# Mutating a minibinder against an ABC transporter domain-containing protein

The target is an ABC transporter domain-containing protein.

Target sequence: MNALEVQGLEVAYGAVRALKGVNLSVGQGEVITLLGANGAGKSTTLRAISGLVRPRAGSITYRGEALTRLSPAQIVRRGIAHCPEGRRVFAGLSVQDNLLLGASGRRDPEIGLDIQRMFTLFPILAERRNQAAGTLSGGEQQMLALARALMSRPTLLLLDEPSLGLAPLVVRSIFATLKELKAAGSTILLVEQNVKLALELADRAYVLRTGQVVLEGKAEELRDDARVARAYLGGAA

Starting binder sequence: MSEEEKREQFREAIVNLIDIILLLLKIIEKVIKGDDKEKIKRDVEELSGRIEVFKAQFKMVFGMNPEEMLKILR

Folding the sequences together gives this model.
């Protein structure tokens, strides 16, 4: 059963058509990667799902409910968390305060328990729990941003290039954590440029080029498919 | 952080504070009535977590914890 369904999604910024009728779906407990070069429409797709950009046409349905008329706050309350590119942390606040802010909408007894779960997933955050987030390395800030998103207990996690600009060891650590989330049954839509790692993690993939899906399929079938590389370079799919 | 994001966090902090007060009153009623101790414990755990969230929200909006602010205002 699909948790998220995007059908005929069109987004324009003035005369520029950023998305030209995108179709994709994410099943409950499924990890989907959306691949493509910069400018292919990957981040725009996540922004439309999060309510940050209003589509010109098409529909976005989450668990049977249309999202296209909802505000970003209403979408977050439905359990969709968006971890944007760029390590968005509250730099002047401690690591622990950043995590607590991820729980701002929660009304349950397990906020403290979930902070401990984040420290288990990311031991470096436990070591630095009282440290100002702005003094963390870029990789540590990315781990914190992901952990803060998880503090909302999302039912769908949208990740925008979580490995971008990070050292290989840090990238491996982030993907190992995503593997744990997948094994725990998390529903994830991952935007990445790192094709190999993304396809090793994902169940299925979509490849975007110039606002359109040009390839899709099981990740295992796409891993060595030469058409994936061609889609990045503007070649025929 | 944008001014709109700060304004949203301020609103969320006020909502949270009101909910903290209402939850505390609910806990007091349950204690007076002799309600199930495990249910009361869960409510107290929720209250504790929400208080910690409120303190983080307060620092994000005002740049200081509530205790520091009270010293300035008094």
């Amino acid at each position: 059963m699909n948790a998220l369904e995007v059908q005929g999604l069109e987004v324009a910024y003035g005369a520029v058509r950023a998305l030209k009728g995108v179709n994709l779906s994410v099943g409950q407990g499924e990890v989907i990667t959306l691949l493509g070069a910069n400018g292919a429409g990957k981040s725009t797709t996540l922004r439309a799902i999060s309510g940050l950009v209003r589509p010109r046409a098409g529909s976005i349905t989450y668990r049977g409910e249309a999202l296209t008329r909802l505000s970003p706050a209403q979408i977050v309350r439905r359990g969709i968390a968006h971890c944007p590119e760029g390590r968005r942390v509250f730099a002047g606040l401690s690591v622990q305060d950043n995590l607590l802010l991820g729980a701002s909408g929660r009304r349950d007894p397990e906020i403290g328990l979930d902070i401990q779960r984040m420290f288990t997933l990311f031991p470096i955050l436990a070591e630095r729990r009282n440290q100002a987030a702005g003094t963390l390395s870029g990789g540590e800030q990315q781990m914190l941003a992901l952990a803060r998103a998880l503090m909302s207990r999302p039912t769908l996690l949208l990740l925008d290039e979580p490995s971008l600009g990070l050292a290989p060891l840090v990238v491996r650590s982030i993907f190992a954590t995503l593997k744990e989330l997948k094994a725990a049954g998390s529903t994830i839509l991952l935007v990445e440029q790192n094709v190999k790692l993304a396809l090793e993690l994902a169940d299925r993939a979509y490849v975007l080029r110039t606002g359109q899906v040009v390839l899709e399929g099981k990740a295992e079938e796409l891993r060595d498919d030469a058409r994936v590389a061609r889609a990045y370079l503007g070649g025929a799919a | 952080m944008s001014e709109e994001e700060k304004r949203e966090q301020f609103r969320e902090a006020i909502v949270n504070l009101i909910d903290i007060i209402l939850l505390l009153l609910k806990i007091i009623e349950k204690v007076i009535k002799g309600d199930d101790k495990e249910k009361i414990k869960r409510d107290v755990e929720e209250l504790s977590g929400r208080i910690e969230v409120f303190k983080a929200q307060f620092k994000m909006v005002f740049g200081m914890n509530p205790e520091e602010m009270l010293k300035i205002l008094r």

All structures and effects on binding described here are computed predictions, not measurements.

## The binder's N-terminus and charged positions

The first design, M1->Q + E52->M, is predicted to improve binding and becomes the parent sequence. Binder M1 has no stable contact, whereas Q1 hydrogen-bonds to the backbone of target V89 and rests against target F90. Binder M52 keeps the glutamate's contact with target L100, plausibly a better neighbor for a nonpolar side chain. Either mutation could account for the gain.

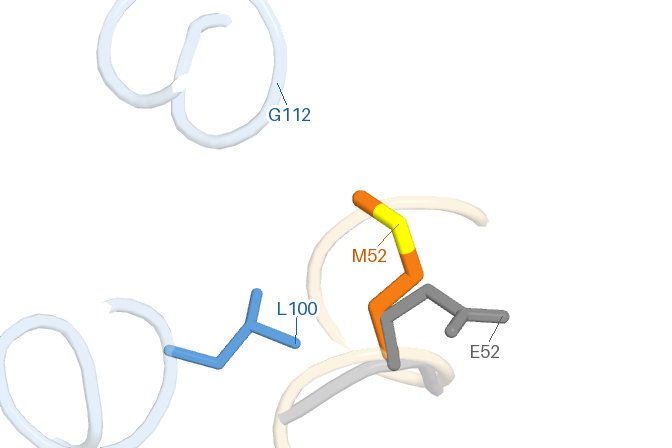
E52->M near target L100 and G112, with the old side chain in gray, the new one in orange and target residues in blue. These views use one predicted model apiece and draw its polar contacts as dashes; the text goes by what most predictions agree on, which may be fewer bonds.

Q1->M + D19->E is expected to be a much weaker binder and is dropped. Restoring methionine removes the contacts with target V89 and F90. Binder E19 keeps the salt bridge to target R107, but the second helix loses contacts with target L100, L101 and I111.

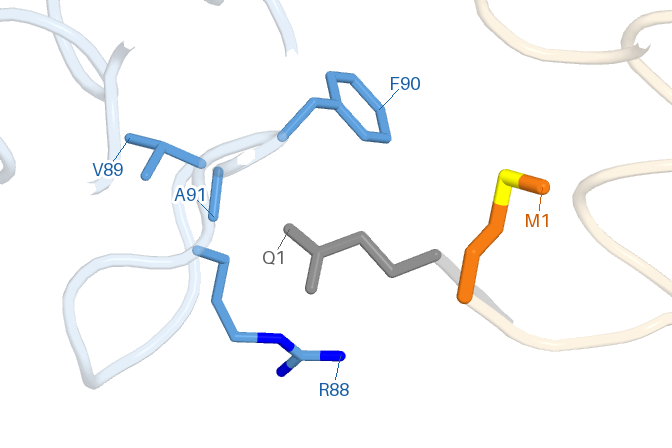
Q1->M beside target V89 and F90.

With D19->Q + E46->R + K59->L, predicted binding is far weaker, and the parent sequence stays. No reliable complex emerges, so only the old contacts offer clues. The mutations remove the charges that pair with target R107 and D97, and add a positive charge near R107 that may repel it.

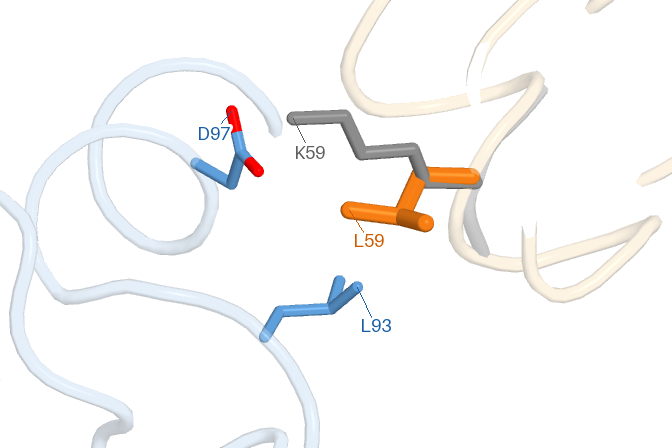
K59->L overlaid on the parent pose, with target L93 and D97.

E8->D + E12->M leaves predicted binding about the same and is not kept. Binder position 8 gives up a marginal contact with target A73, while M12 settles against target S104, which E12 only grazes. These changes may be unimportant or may cancel out.

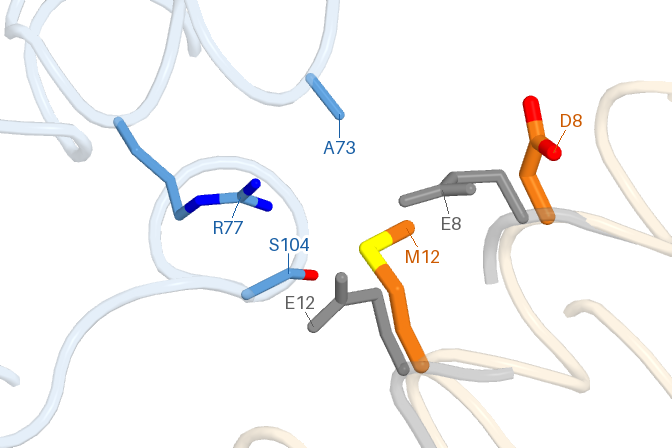
E12->M and E8->D with target A73, R77 and S104.

## The second helix and the target loop around R107

E5->K + R42->L + E46->I is predicted to impair binding and is set aside. Binder K5 loses a faint contact with target F90. L42 sits more firmly on target P109, but I46 no longer reaches target R107, and contacts with target L100 and I111 lapse elsewhere. This largely charged loop may prefer a polar partner at binder position 46.

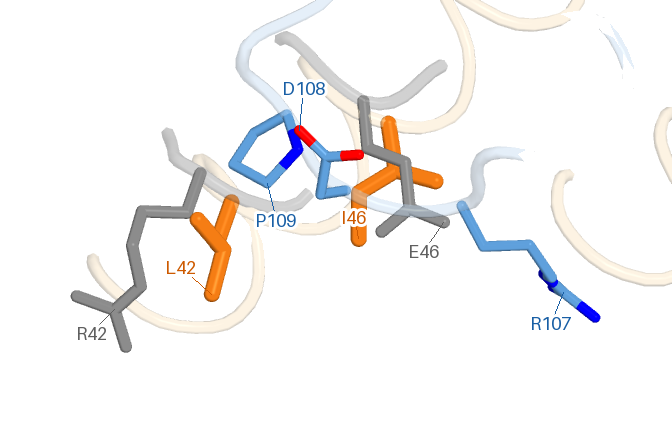
E46->I and R42->L beside target R107, D108 and P109.

E45->W + K59->E is predicted to diminish binding sharply, leaving the parent sequence in place. The binder cannot be placed with confidence. Reversing the charge at position 59 probably turns the salt bridge with target D97 into repulsion, and tryptophan may be too bulky where E45 meets target P109.

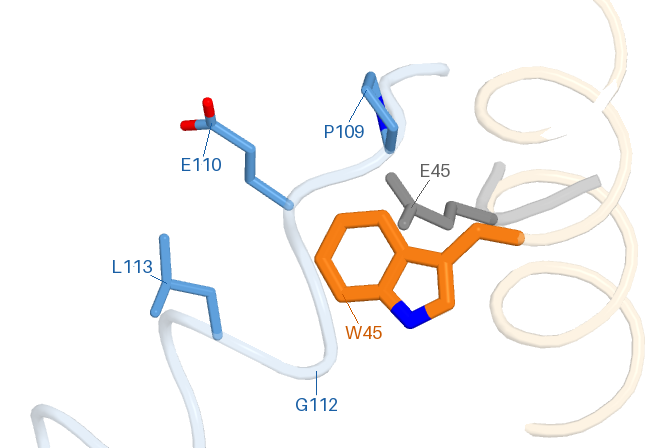
E45->W overlaid on the parent pose, with target P109, E110 and L113.

D19->E + R50->L + A56->V is expected to be a weaker binder and is not carried forward. Binder E19 and L50 still contact target R107, and V56 still meets target D97, L100 and L101. However, binder V53 loses target I111 and binder Q57 loses target L101, perhaps because the branched valine changes how the helix sits.

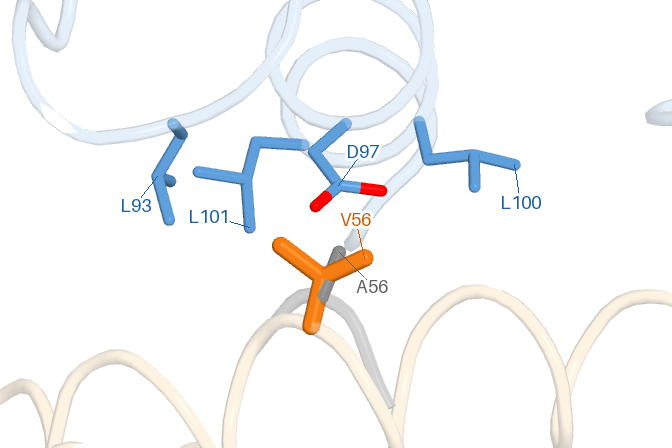
A56->V among target D97, L100 and L101.

For E8->R + V53->L, predicted binding is much weaker, and the parent sequence stands. The new pose is too uncertain to interpret. In the parent, E8 only brushes target A73, whereas V53 nestles among target L100, A103, S104 and I111. Crowding by the larger leucine is therefore a plausible cause.

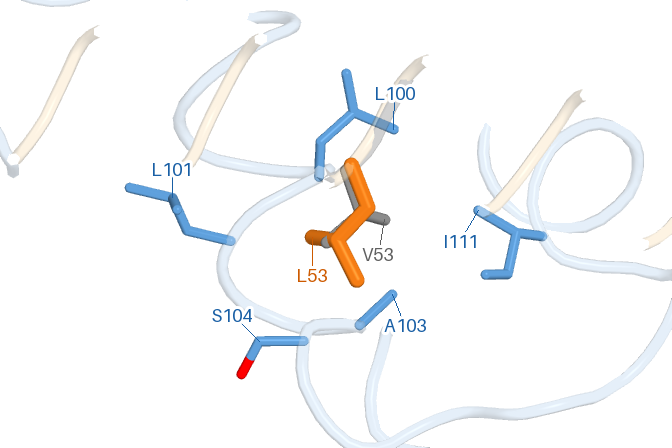
V53->L overlaid on the parent pose, with target L100, A103, S104 and I111.

## The target's F90 patch and R107 loop

E45->N + R50->Q + M60->L is predicted to strengthen binding and becomes the parent sequence. Binder Q50 stays against target R107 without the arginine's like charge, which probably relieves repulsion, and binder D19 now lies against R107 too. N45 retains target P109, and L60 retains target F90, L93 and L101. The combination gains even though binder A56 loses target L100.

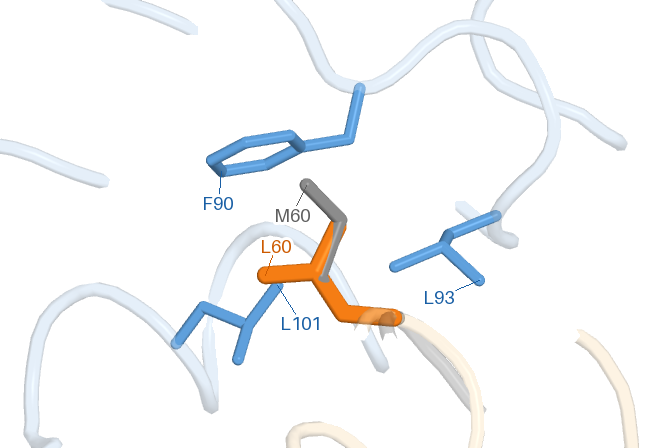
M60->L with target F90, L93 and L101.

Q50->V + L60->Y is predicted to weaken binding greatly and is discarded. The shorter V50 hardly reaches target R107. Y60 still contacts target F90, L93 and L101, but its ring and hydroxyl may fit this nonpolar patch poorly. New hydrogen bonds from binder E12 to target S104 and binder N16 to target R107 do not compensate.

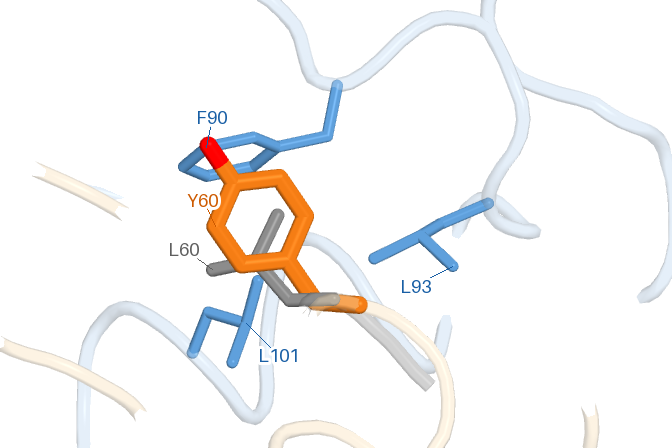
L60->Y with target F90, L93 and L101.

With E46->Q + L60->M, predicted binding is essentially unchanged, so the parent sequence stays. Binder Q46 adds a hydrogen bond to the backbone of target R107, and M60 covers the same patch as leucine. Binder Q9, N16 and A56 gain contacts with target S104, R107 and L100, respectively. The contacts do not explain why no benefit follows.

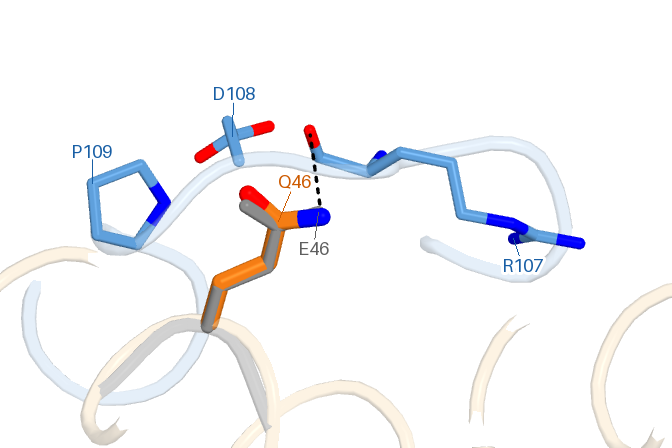
E46->Q beside target R107, D108 and P109.

R42->Q + L60->Y is expected to be a far weaker binder and is dropped. Position 42 only skims target P109 before and after. Y60 loses target L101, and binder K59 loses its salt bridge to target D97, although contacts with target S104 and L100 appear elsewhere. Both designs containing Y60 fare badly, which suggests that tyrosine is a poor fit here.

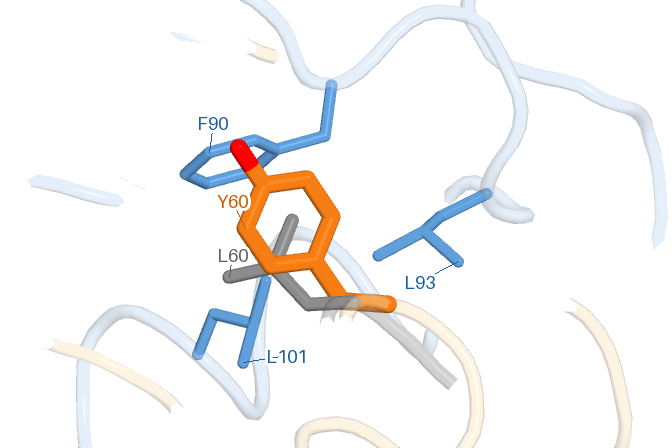
L60->Y near target F90, L93 and L101.

## The first helix and the center of the interface

E8->Y + Q9->Y + E46->Q is predicted to boost binding and becomes the parent sequence. Two glancing contacts become substantial: binder Y8 lies on target A73, and Y9 on target F90 and L101. Q46 again hydrogen-bonds to the backbone of target R107, binder N16 meets R107, and binder Q57 hydrogen-bonds to target S104. Since E46->Q brings no net gain alongside L60->M, the tyrosines are the likelier contributors, though neither is tested alone.

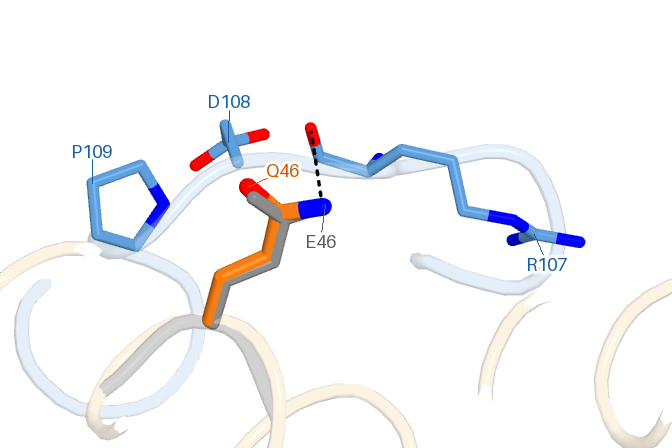
E46->Q with target R107, D108 and P109.

E12->F + N45->Y + A56->L is predicted to impair binding severely and is not kept. Binder F12 spreads over target A73, V76, S104 and G105, while positions 45 and 56 keep their partners. Yet binder Y8, M52 and V53 lose target A73, L100 and A103, respectively. The added bulk seems to displace existing contacts.

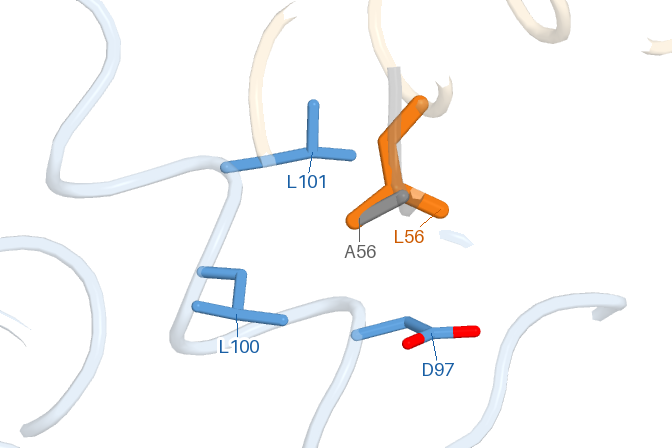
A56->L among target D97, L100 and L101.

For Y9->L + Q46->S + A56->S, predicted binding is far weaker, and the parent sequence remains. Binder L9 loses target F90 and L101, and S46 keeps only the backbone hydrogen bond to target R107. S56 gains a hydrogen bond to target D97 but loses target L100. The binder shifts and Y8 leaves target A73, suggesting that these hydrogen bonds cannot replace the lost packing.

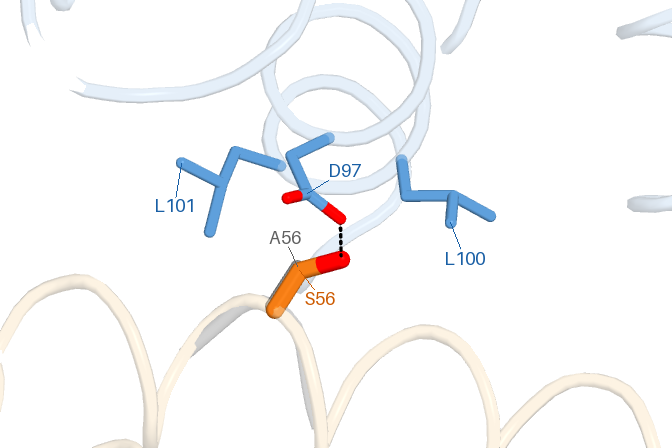
A56->S with target D97, L100 and L101.

D19->G + V53->G + K59->D is predicted to diminish binding greatly and is set aside. No dependable pose is found. The glycines remove both the salt bridge to target R107 and the valine's central nonpolar contacts, and may destabilize the helices. Binder K59 only grazes target L93 and D97 in this parent, but aspartate could repel D97.

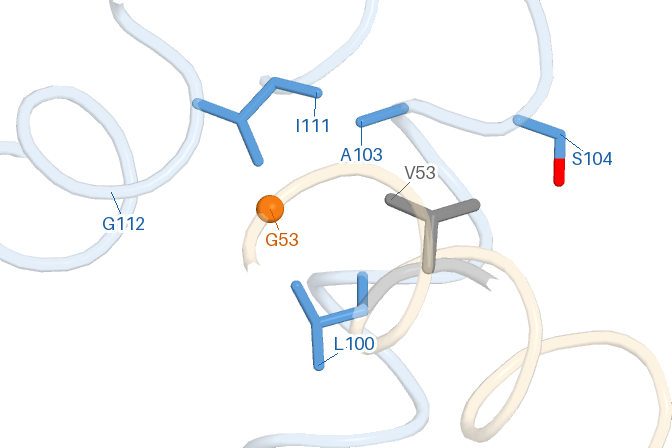
V53->G overlaid on the parent pose, with target L100, A103, S104 and I111.

D19->N + V53->K + A56->Q is expected to be a much weaker binder, so the parent sequence is retained. Again the binder's placement is unreliable. Asparagine lacks the charge that pairs with target R107, and long, polar lysine and glutamine probably cannot fit where valine and alanine meet the surface around target L100.

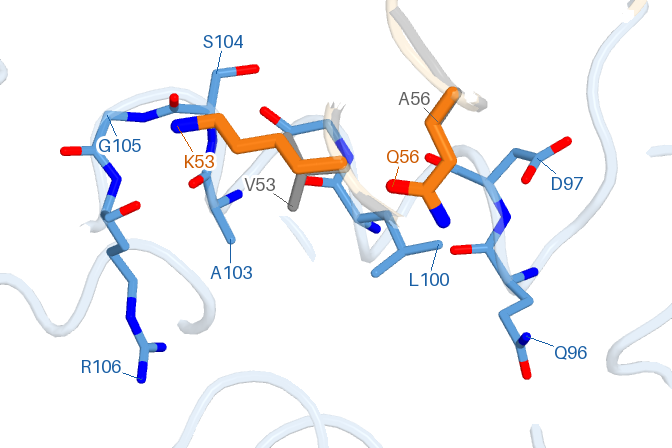
A56->Q and V53->K overlaid on the parent pose, with target D97, L100, L101, A103 and S104.

## The whole interface

The best design overall is M1->Q + E8->Y + Q9->Y + E45->N + E46->Q + R50->Q + E52->M + M60->L. Its predicted binding is far stronger than that of the starting binder, and its interface is modelled with confidence.

Final sequence: QSEEEKRYYFREAIVNLIDIILLLLKIIEKVIKGDDKEKIKRDVNQLSGQIMVFKAQFKLVFGMNPEEMLKILR

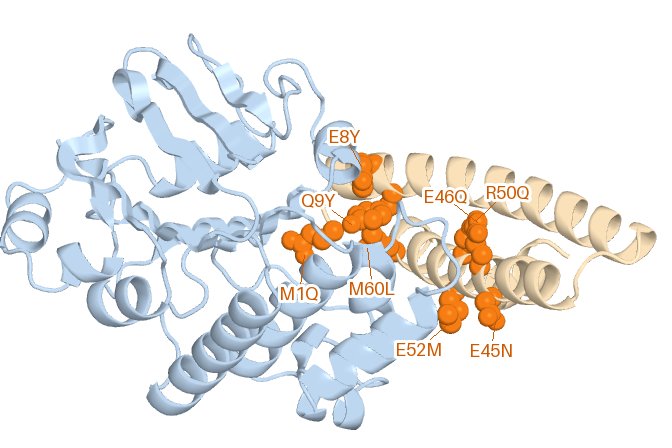
The final complex, with the target in pale blue, the binder in pale orange and side chains that differ from the start as orange spheres.

The predictions favor a closely fitted nonpolar strip on the binder's second helix. Compact V53 and A56 sit around target L100, flanked by binder M52, while leucine or methionine at position 60 covers target F90, L93 and L101. On the first helix, aromatic Y8 and Y9 extend the interface over target A73, F90 and L101. Binder Q1 is retained, but its early contacts are not among those of the final interface.

Along the target loop, the predictions favor polar partners: acidic D19 paired with target R107, neutral N16, Q46 and Q50 around that arginine, N45 on target P109, and Q57 hydrogen-bonded to target S104.

They disfavor designs with larger residues at binder positions 53 and 56, glycine at 53, tyrosine at 60, a replacement for D19, positive charge near target R107, or an acid at 59 facing target D97. Because every design combines mutations, each of these preferences is an inference.